# Nanobody variants against a PUA domain-containing protein

The target is a PUA domain-containing protein from the Methanomada group.

Target sequence: MKIKKRYYLKKKKLKEVQEKLGDYAELIKPKSKVEIIETDLPDILLVDGEPLVMMLDDEPLPTVKGALKMDIKSSYVVVDMGAVKFVAKGADVMSPGIVDADPSIEEGNLVVIVEESHKKPLAVGRSLISGTEMIENREGKAVKSLHYIGDDIWNLEI

Starting nanobody, numbered sequentially along the chain: QVQLQESGGGSVQAGGSLKLSCAASGRTDDIIIMGWFRQAPGQDREFVATILLEVYPDYADSVKGRFTISRDNAKNTGYLQMNSLKPEDTAVYYCAARSAGYRSSPGRMDYWGQGTQVTVSS

Folding the sequences together gives this model.
Amino acid sequence: MKIKKRYYLKKKKLKEVQEKLGDYAELIKPKSKVEIIETDLPDILLVDGEPLVMMLDDEPLPTVKGALKMDIKSSYVVVDMGAVKFVAKGADVMSPGIVDADPSIEEGNLVVIVEESHKKPLAVGRSLISGTEMIENREGKAVKSLHYIGDDIWNLEI
Amino acid sequence: QVQLQESGGGSVQAGGSLKLSCAASGRTDDIIIMGWFRQAPGQDREFVATILLEVYPDYADSVKGRFTISRDNAKNTGYLQMNSLKPEDTAVYYCAARSAGYRSSPGRMDYWGQGTQVTVSS
């Protein structure tokens, strides 16, 4: 991954990002210094020097490191230990691998994928079905993986 | 289908350090958790540390800040760096592993080593 530019985010843009982050906006505290790093991958927001937010087509998403900074009480998808290896390598999540999910999830929502033993985040993805369907379905793709532990975003060195 | 072999045990004075190694062989690609447990004479085996993938360590309260678990998947080897050792750390230390196999019980390890003795003298 190659860094092209690094600069502080303008106030107006920062406010737009916080509005789009919704509940995840708490990653950015009122006094936080927020920089954007333009890369040959998705642009990354550094919050007080930490890569906690990524930008996908102008949509902000938490990184896995960002998810680690939060108490994830909603928008979670819990995978069984059999799925952990594949999710940690960037595989999409299939419904049979899901052991629990936040029932408030709607199709298109951002979700944090965690493992069942200690609820550690493995990946961030976009739901393809509702949280209720994730639990009820016995087949099919449920979450599109966007970013995962051990990928280039996780390994970004500043 | 996985074999675990510990090494690096021995005797050390209180305040000293040891590094344990656990070599894994067999179907090691399926291992998702490696861990260390210990058993002192007359006591039940107790949890010391685990590491999920190469990334998420977890420690017993009694060893936090003194012990560091790590894993090198390229070498199929887990490690336990033990610093600031105390006489109460004296035990047989067992390497353990959990595979990603279909059958997964929370908190259980699928494979165990034979153990290595650690003795910490006053």
């Amino acid at each position: 991954m190659k860094i092209k530019k690094r600069y502080y985010l303008k106030k107006k843009k920062l406010k737009e990002v916080q509005e789009k982050l919704g509940d995840y906006a708490e990653l950015i505290k009122p006094k936080s210094k927020v920089e954007i790093i333009e890369t040959d991958l998705p642009d990354i927001l550094l919050v007080d020097g930490e890569p906690l937010v990524m930008m996908l087509d102008d949509e902000p998403l938490p990184t896995v490191k960002g998810a680690l900074k939060m108490d994830i009480k909603s928008s979670y998808v819990v995978v069984d230990m059999g799925a952990v290896k594949f999710v940690a390598k960037g595989a999409d999540v299939m419904s049979p691998g899901i052991v629990d999910a936040d029932p408030s999830i709607e199709e298109g929502n951002l979700v944090v994928i965690v493992e069942e033993s200690h609820k550690k985040p493995l990946a961030v993805g976009r739901s393809l079905i509702s949280g209720t369907e994730m639990i009820e379905n016995r087949e099919g793709k449920a979450v599109k993986s966007l970013h995962y532990i051990g990928d280039d975003i996780w390994n970004l060195e500043i | 289908q996985v074999q675990l072999q510990e090494s690096g045990g021995g005797s050390v004075q209180a305040g000293g350090s040891l590094k344990l190694s656990c070599a894994a062989s067999g179907r090691t690609d399926d291992i998702i958790i490696m861990g260390w447990f210990r058993q002192a004479p007359g006591q039940d085996r107790e949890f010391v540390a685990t590491i999920l993938l190469e990334v998420y360590p977890d420690y017993a309260d009694s060893v936090k800040g003194r012990f560091t678990i790590s894993r090198d998947n390229a070498k199929n080897t887990g490690y336990l760096q033990m610093n600031s050792l105390k006489p109460e750390d004296t035990a047989v230390y067992y390497c353990a592993a959990r595979s990603a196999g279909y059958r997964s019980s929370p908190g259980r390890m699928d494979y165990w080593g034979q153990g290595t003795q650690v003795t910490v003298s006053s």

All structures and binding outcomes here are computed predictions, not measurements.

1. Once D29->Y in CDR1 and V55->G and Y56->W in CDR2 are made, the predicted interaction with the target is undermined. Neither this variant nor the starting design can be placed reliably on the target, so contacts offer no explanation, and the three edits cannot be judged separately. The starting design remains the baseline.

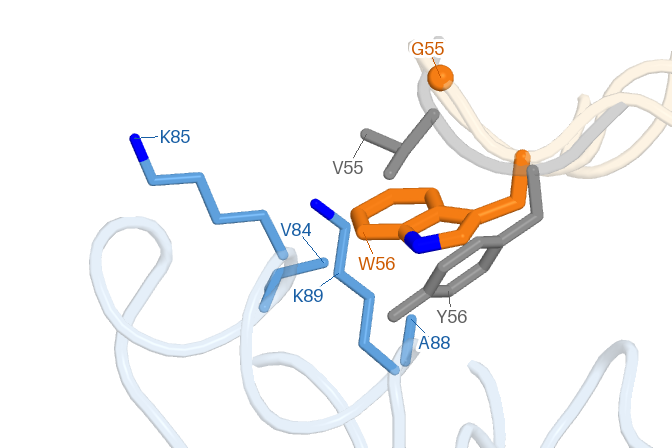
Y56->W and V55->G near target V84, K85, A88 and K89, with the old binder laid onto the new pose, old side chains in gray, new ones in orange and target residues in blue. Each close-up shows one of several predicted models, with close polar atoms joined by dashes; the text follows the consensus of the predictions, so the two can differ.

2. Here L52->H in CDR2 lowers predicted binding. A hydrophobic side chain gives way to a polar ring, which may suit the position less well, but the binder's placement is uncertain with either residue. L52 is kept.

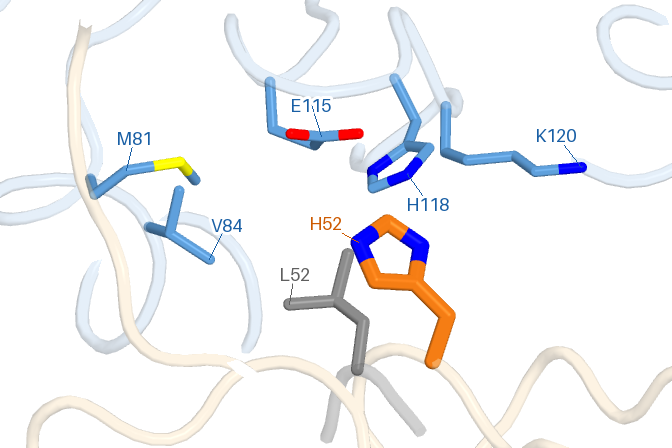
L52->H with target M81, V84, E115, H118 and K120.

3. Binding by the L53->D variant is predicted to trail that of the baseline. This CDR2 edit replaces leucine with a short, charged side chain that is costly to bury. That is a possible cause, although there is again no dependable pose to test it against. L53 is kept.

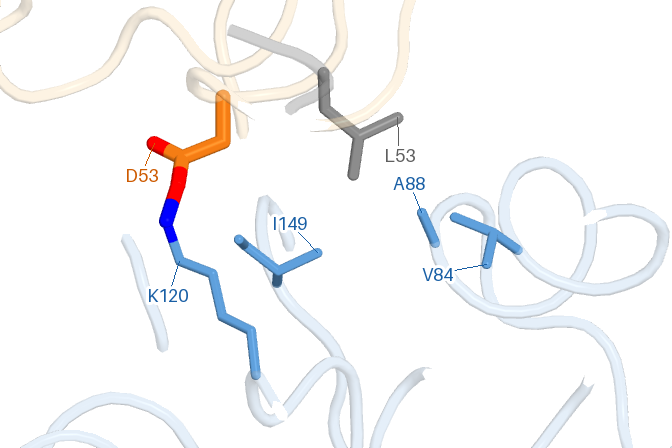
L53->D with target V84, A88, K120 and I149.

4. After V55->F in CDR2, the binder is predicted to bind tighter. A well-defined pose now emerges, with F55 lying against target I149 and G150 in a loop and W154 in a helix. These residues offer a largely nonpolar surface, and glycine leaves room for a flat ring to approach the backbone. Phenylalanine plausibly covers a patch that valine is too short to span. This variant becomes the baseline.

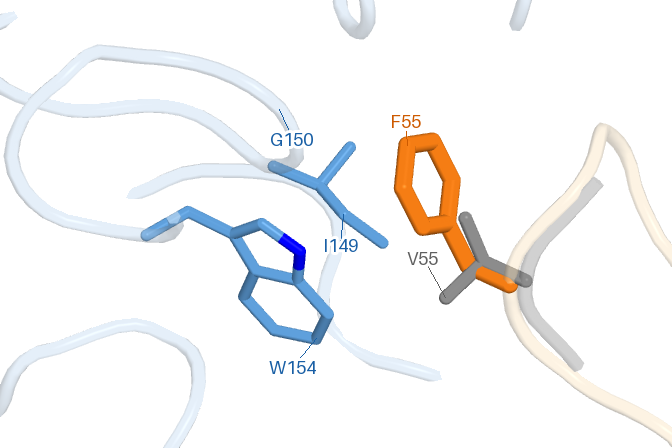
V55->F with target I149, G150 and W154.

5. Once D29->Y, F55->L and the CDR3 edit R98->T are made, the predicted interaction is severely undermined. In the baseline, binder D29 forms a backbone hydrogen bond with target K85, F55 covers I149, G150 and W154, and R98 grazes M81 and S117. The variant has no reliable pose. Removal of the F55 ring is a likely contributor, but its share cannot be separated from that of the other edits. All three are discarded.

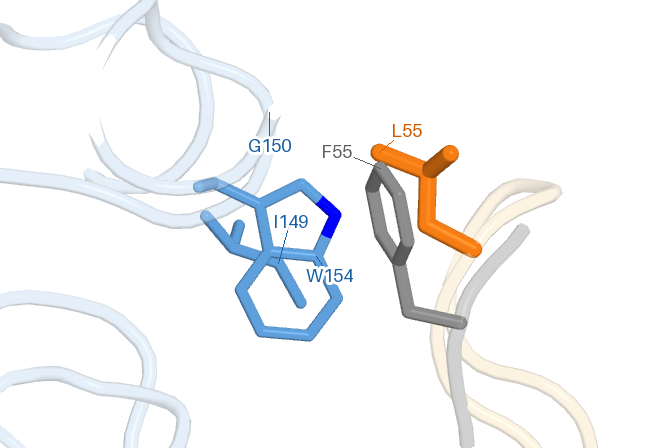
F55->L with target I149, G150 and W154.

6. Here F55->I lowers predicted binding sharply. The binder's placement becomes uncertain, leaving no dependable counterpart to the contacts with target I149, G150 and W154. Isoleucine is strongly hydrophobic, so hydrophobicity alone appears insufficient. Like the original valine, it branches close to the backbone and lacks the reach and flat face of phenylalanine. F55 is kept.

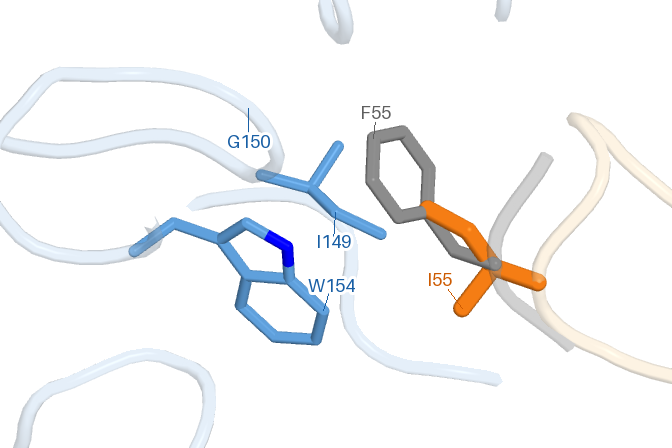
F55->I with target I149, G150 and W154.

7. Binding by the variant combining I33->M in CDR1 with F55->K and Y56->E is predicted to fall far below that of the baseline. Before the edits, binder I33 only brushes target M81. Y56 is more deeply engaged, resting against L68, K120, P121 and I149 and forming a hydrogen bond to the P121 backbone. With both CDR2 rings replaced by charged side chains, no clear pose remains. Charges probably fit this mostly nonpolar surface poorly, though no edit is isolated. The baseline is unchanged.

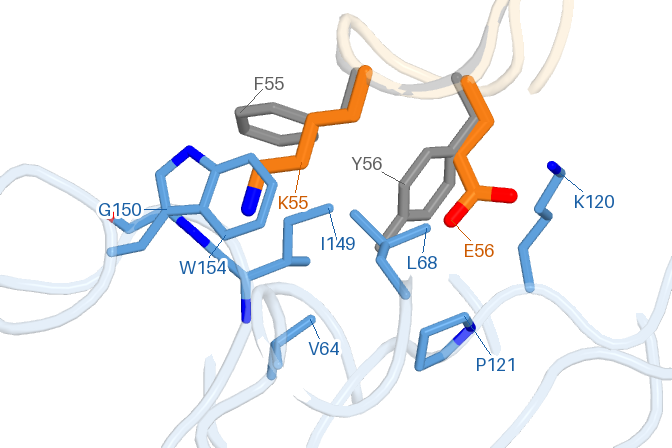
Y56->E and F55->K with target V64, L68, K120, P121, I149, G150 and W154, the variant being laid onto the earlier design's pose.

8. After Y56->E alone, the binder is predicted to bind more loosely. The pose is no longer well defined, even with F55 present. Glutamate could in principle pair with target K120, but it cannot reproduce the ring's packing against L68, P121 and I149. Nor can it ordinarily donate a hydrogen bond to a backbone carbonyl, as a tyrosine hydroxyl can. Y56 probably suits the site by combining both properties, and it is kept.

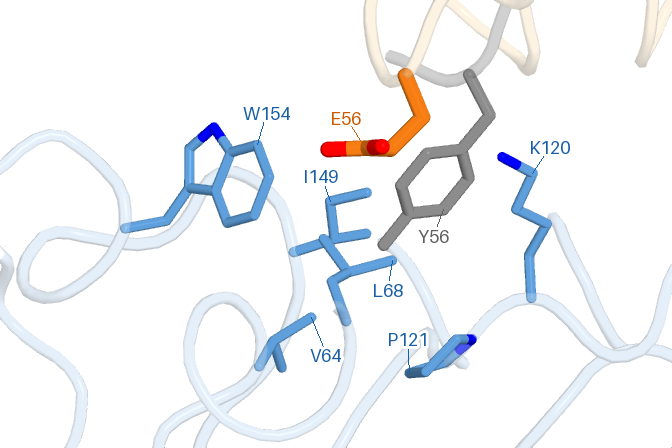
Y56->E with target V64, L68, K120, P121, I149 and W154.

9. Once I33->F is made, the predicted interaction is strengthened. Where isoleucine makes only marginal contact with target M81, phenylalanine sits against M81 and the loop residues S117 and H118. The neighboring binder residue I32 also gains contact with V84. The larger ring seems to fill space between the M81 helix and that loop, and methionine is generally a good partner for aromatic side chains. This variant becomes the baseline.

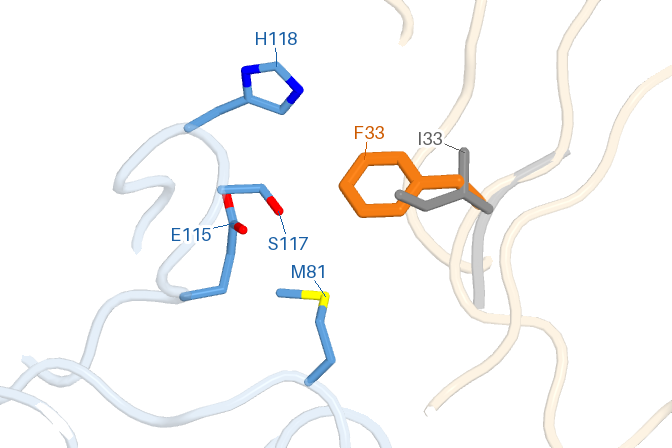
I33->F with target M81, E115, S117 and H118.

10. Here L53->M, F55->I and Y56->H together lower predicted binding by a wide margin. In the baseline, binder L53 rests on target V84 and F55 on its usual patch, while Y56 contacts L68, K120, I149 and W154 and bonds to the P121 backbone. The variant cannot be positioned with confidence. F55->I already causes a large loss by itself in variant 6, so this result says little about methionine at 53 or histidine at 56. None of the edits is kept.

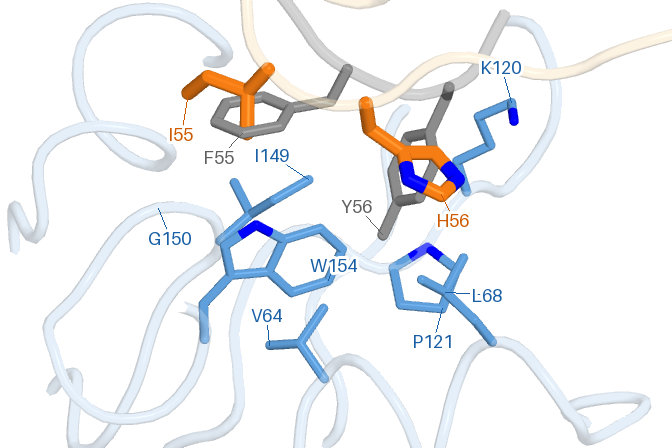
Y56->H and F55->I with target V64, L68, K120, P121, I149, G150 and W154.

11. Binding by the I32->Q variant is predicted to trail far behind that of the baseline. I32, in CDR1, lies against M81 and V84 on the target helix, and with glutamine the pose becomes unreliable. A flexible side chain ending in a polar amide is probably a poor match for these hydrophobic residues. I32 is kept.

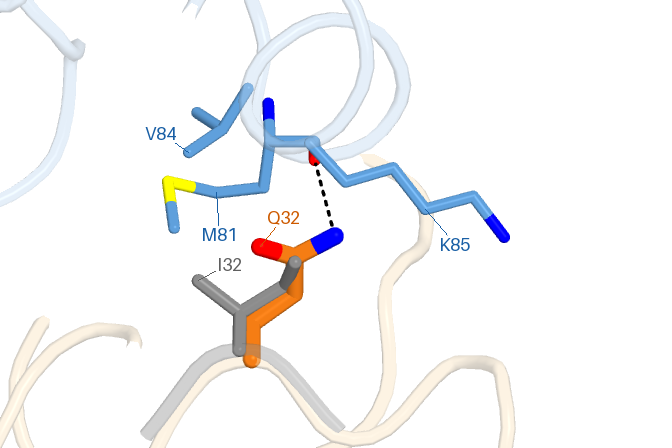
I32->Q with target M81, V84 and K85.

12. After R98->Y, G101->Y and Y102->D in CDR3, the binder is predicted to bind tighter. Position 98 trades a hydrogen bond to target S117 for ring contact with M81, while positions 101 and 102 make no consistent target contact before or after. Elsewhere, binder P106 settles against M81, E116 and S117, and D29 loses its backbone hydrogen bond to K85. Added packing around M81 may outweigh the lost hydrogen bonds, but the gain cannot be assigned to any one edit. All three enter the baseline.

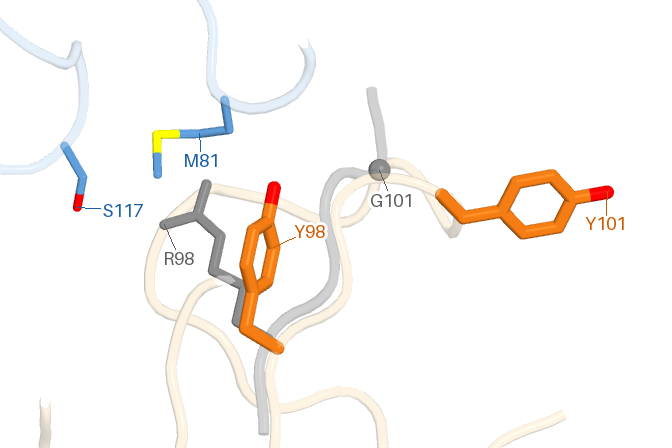
R98->Y and G101->Y with target M81 and S117.

13. Once R108->E is made in CDR3, the predicted interaction is undermined. Neither residue contacts the target consistently, yet binder P106 loses its contacts with M81 and E116. The effect therefore appears indirect: the charge reversal may shift the CDR3 loop that presents P106. R108 is kept.

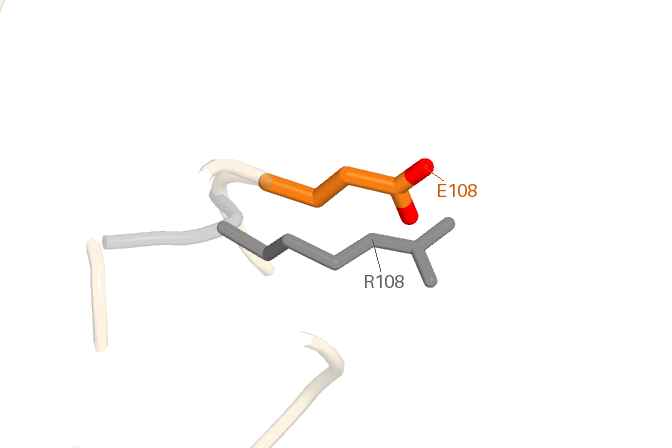
R108->E, with no target residue close enough to be drawn.

14. Here S104->G in CDR3 keeps predicted binding roughly steady. Neither serine nor glycine has a persistent target contact, which is consistent with a position that tolerates the loss of a small side chain. The baseline retains S104.

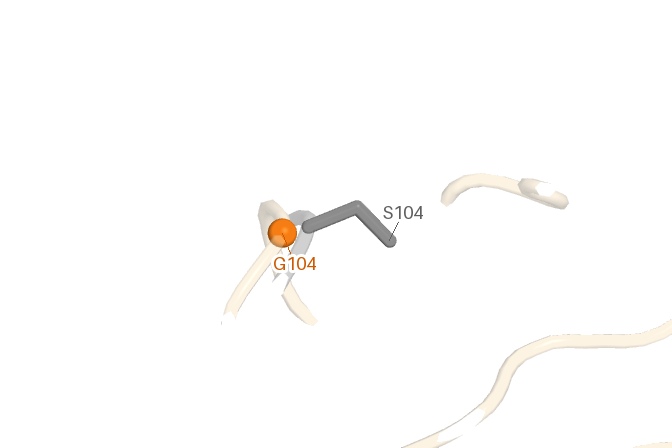
S104->G, with no target residue close enough to be drawn.

15. Binding by the D110->N variant is predicted to surpass that of the baseline. This CDR3 edit removes a negative charge with little change in size. The position has no stable target contact in either form, so contacts do not explain the gain, and an effect on loop shape or electrostatics is only a conjecture. This variant becomes the baseline.

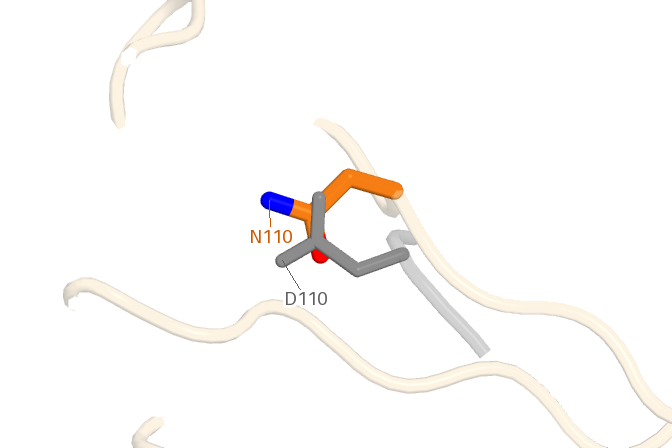
D110->N, with no target residue close enough to be drawn.

16. After I32->P, the binder is predicted to bind more loosely. Proline retains the contact with target M81 but not that with V84, and the salt bridge between binder D30 and target K85 also disappears. Its compact ring has less reach than isoleucine and constrains the backbone, which may displace the adjoining part of CDR1. I32 is kept.

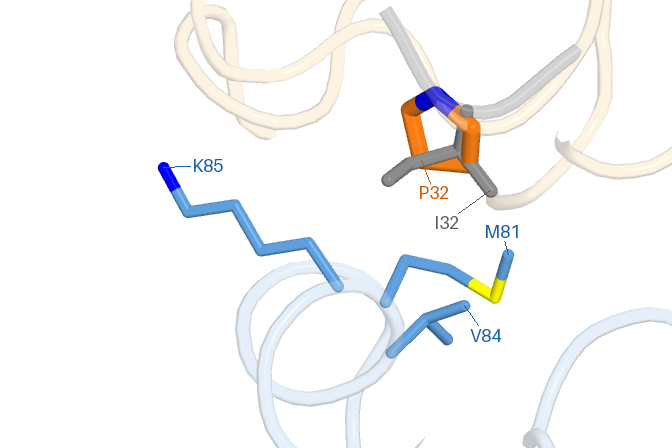
I32->P with target M81, V84 and K85.

17. Once I32->L is made, the predicted interaction is undermined. Leucine still contacts target M81 and V84, but the neighboring binder residue F33 loses its contact with M81. Since the two side chains are isomers, the difference probably lies in shape, with the branching of isoleucine allowing positions 32 and 33 to engage the helix together. I32 is kept.

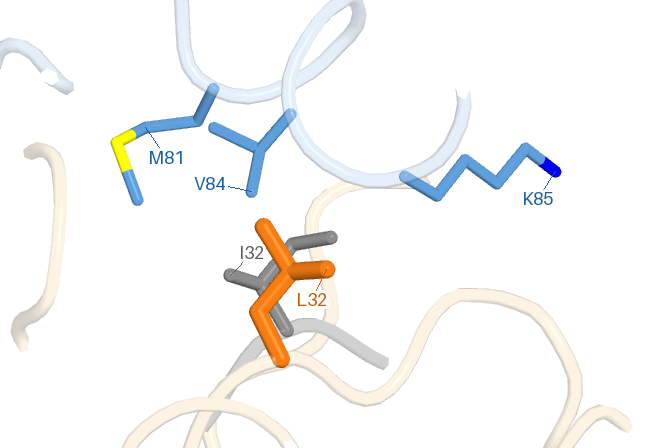
I32->L with target M81, V84 and K85.

The best design overall is variant 15, which carries I33->F, V55->F, R98->Y, G101->Y, Y102->D and D110->N. It is predicted to bind far better than the starting design, and its interface is modelled with confidence.

Final sequence: QVQLQESGGGSVQAGGSLKLSCAASGRTDDIIFMGWFRQAPGQDREFVATILLEFYPDYADSVKGRFTISRDNAKNTGYLQMNSLKPEDTAVYYCAAYSAYDRSSPGRMNYWGQGTQVTVSS

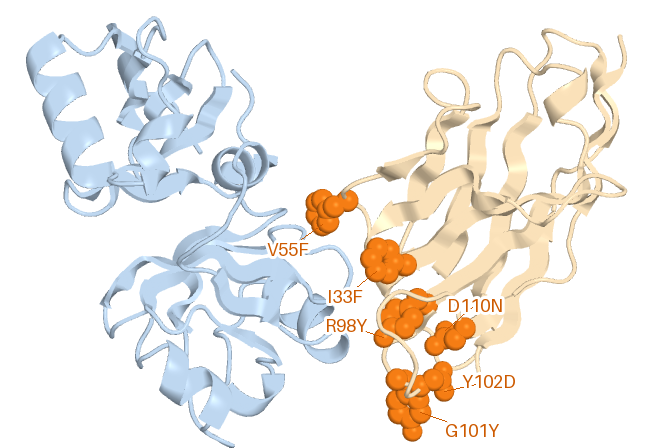
The final complex, with the target in pale blue, the binder in pale orange and the side chains that differ from the start as orange spheres.

The predictions favor a binder that covers two largely hydrophobic areas of this target. The first, formed by target L68, I149, G150, W154 and the K120–P121 loop, is best served by aromatic CDR2 residues. Phenylalanine at binder position 55 covers I149, G150 and W154, and tyrosine at 56 combines packing with a hydrogen bond to the P121 backbone. Alongside them, L52 lies against target E115 and K120, and L53 against V84.

The second area centers on target M81 and V84. Here the predictions favor isoleucine at binder position 32 and phenylalanine at 33, which also reaches H118. Binder Y98, A100 and P106 complete the enclosure of M81, and D30 pairs with target K85 at the edge, although none of these is tested alone. Away from direct contact, arginine is preferred to glutamate at 108 and asparagine to aspartate at 110, while 104 accepts serine or glycine.

The predictions argue against polar or charged replacements such as glutamine at 32, histidine at 52, aspartate at 53 and glutamate at 56. They also disfavor treating hydrophobic residues as interchangeable: valine and isoleucine fall short of phenylalanine at 55, as leucine and proline fall short of isoleucine at 32.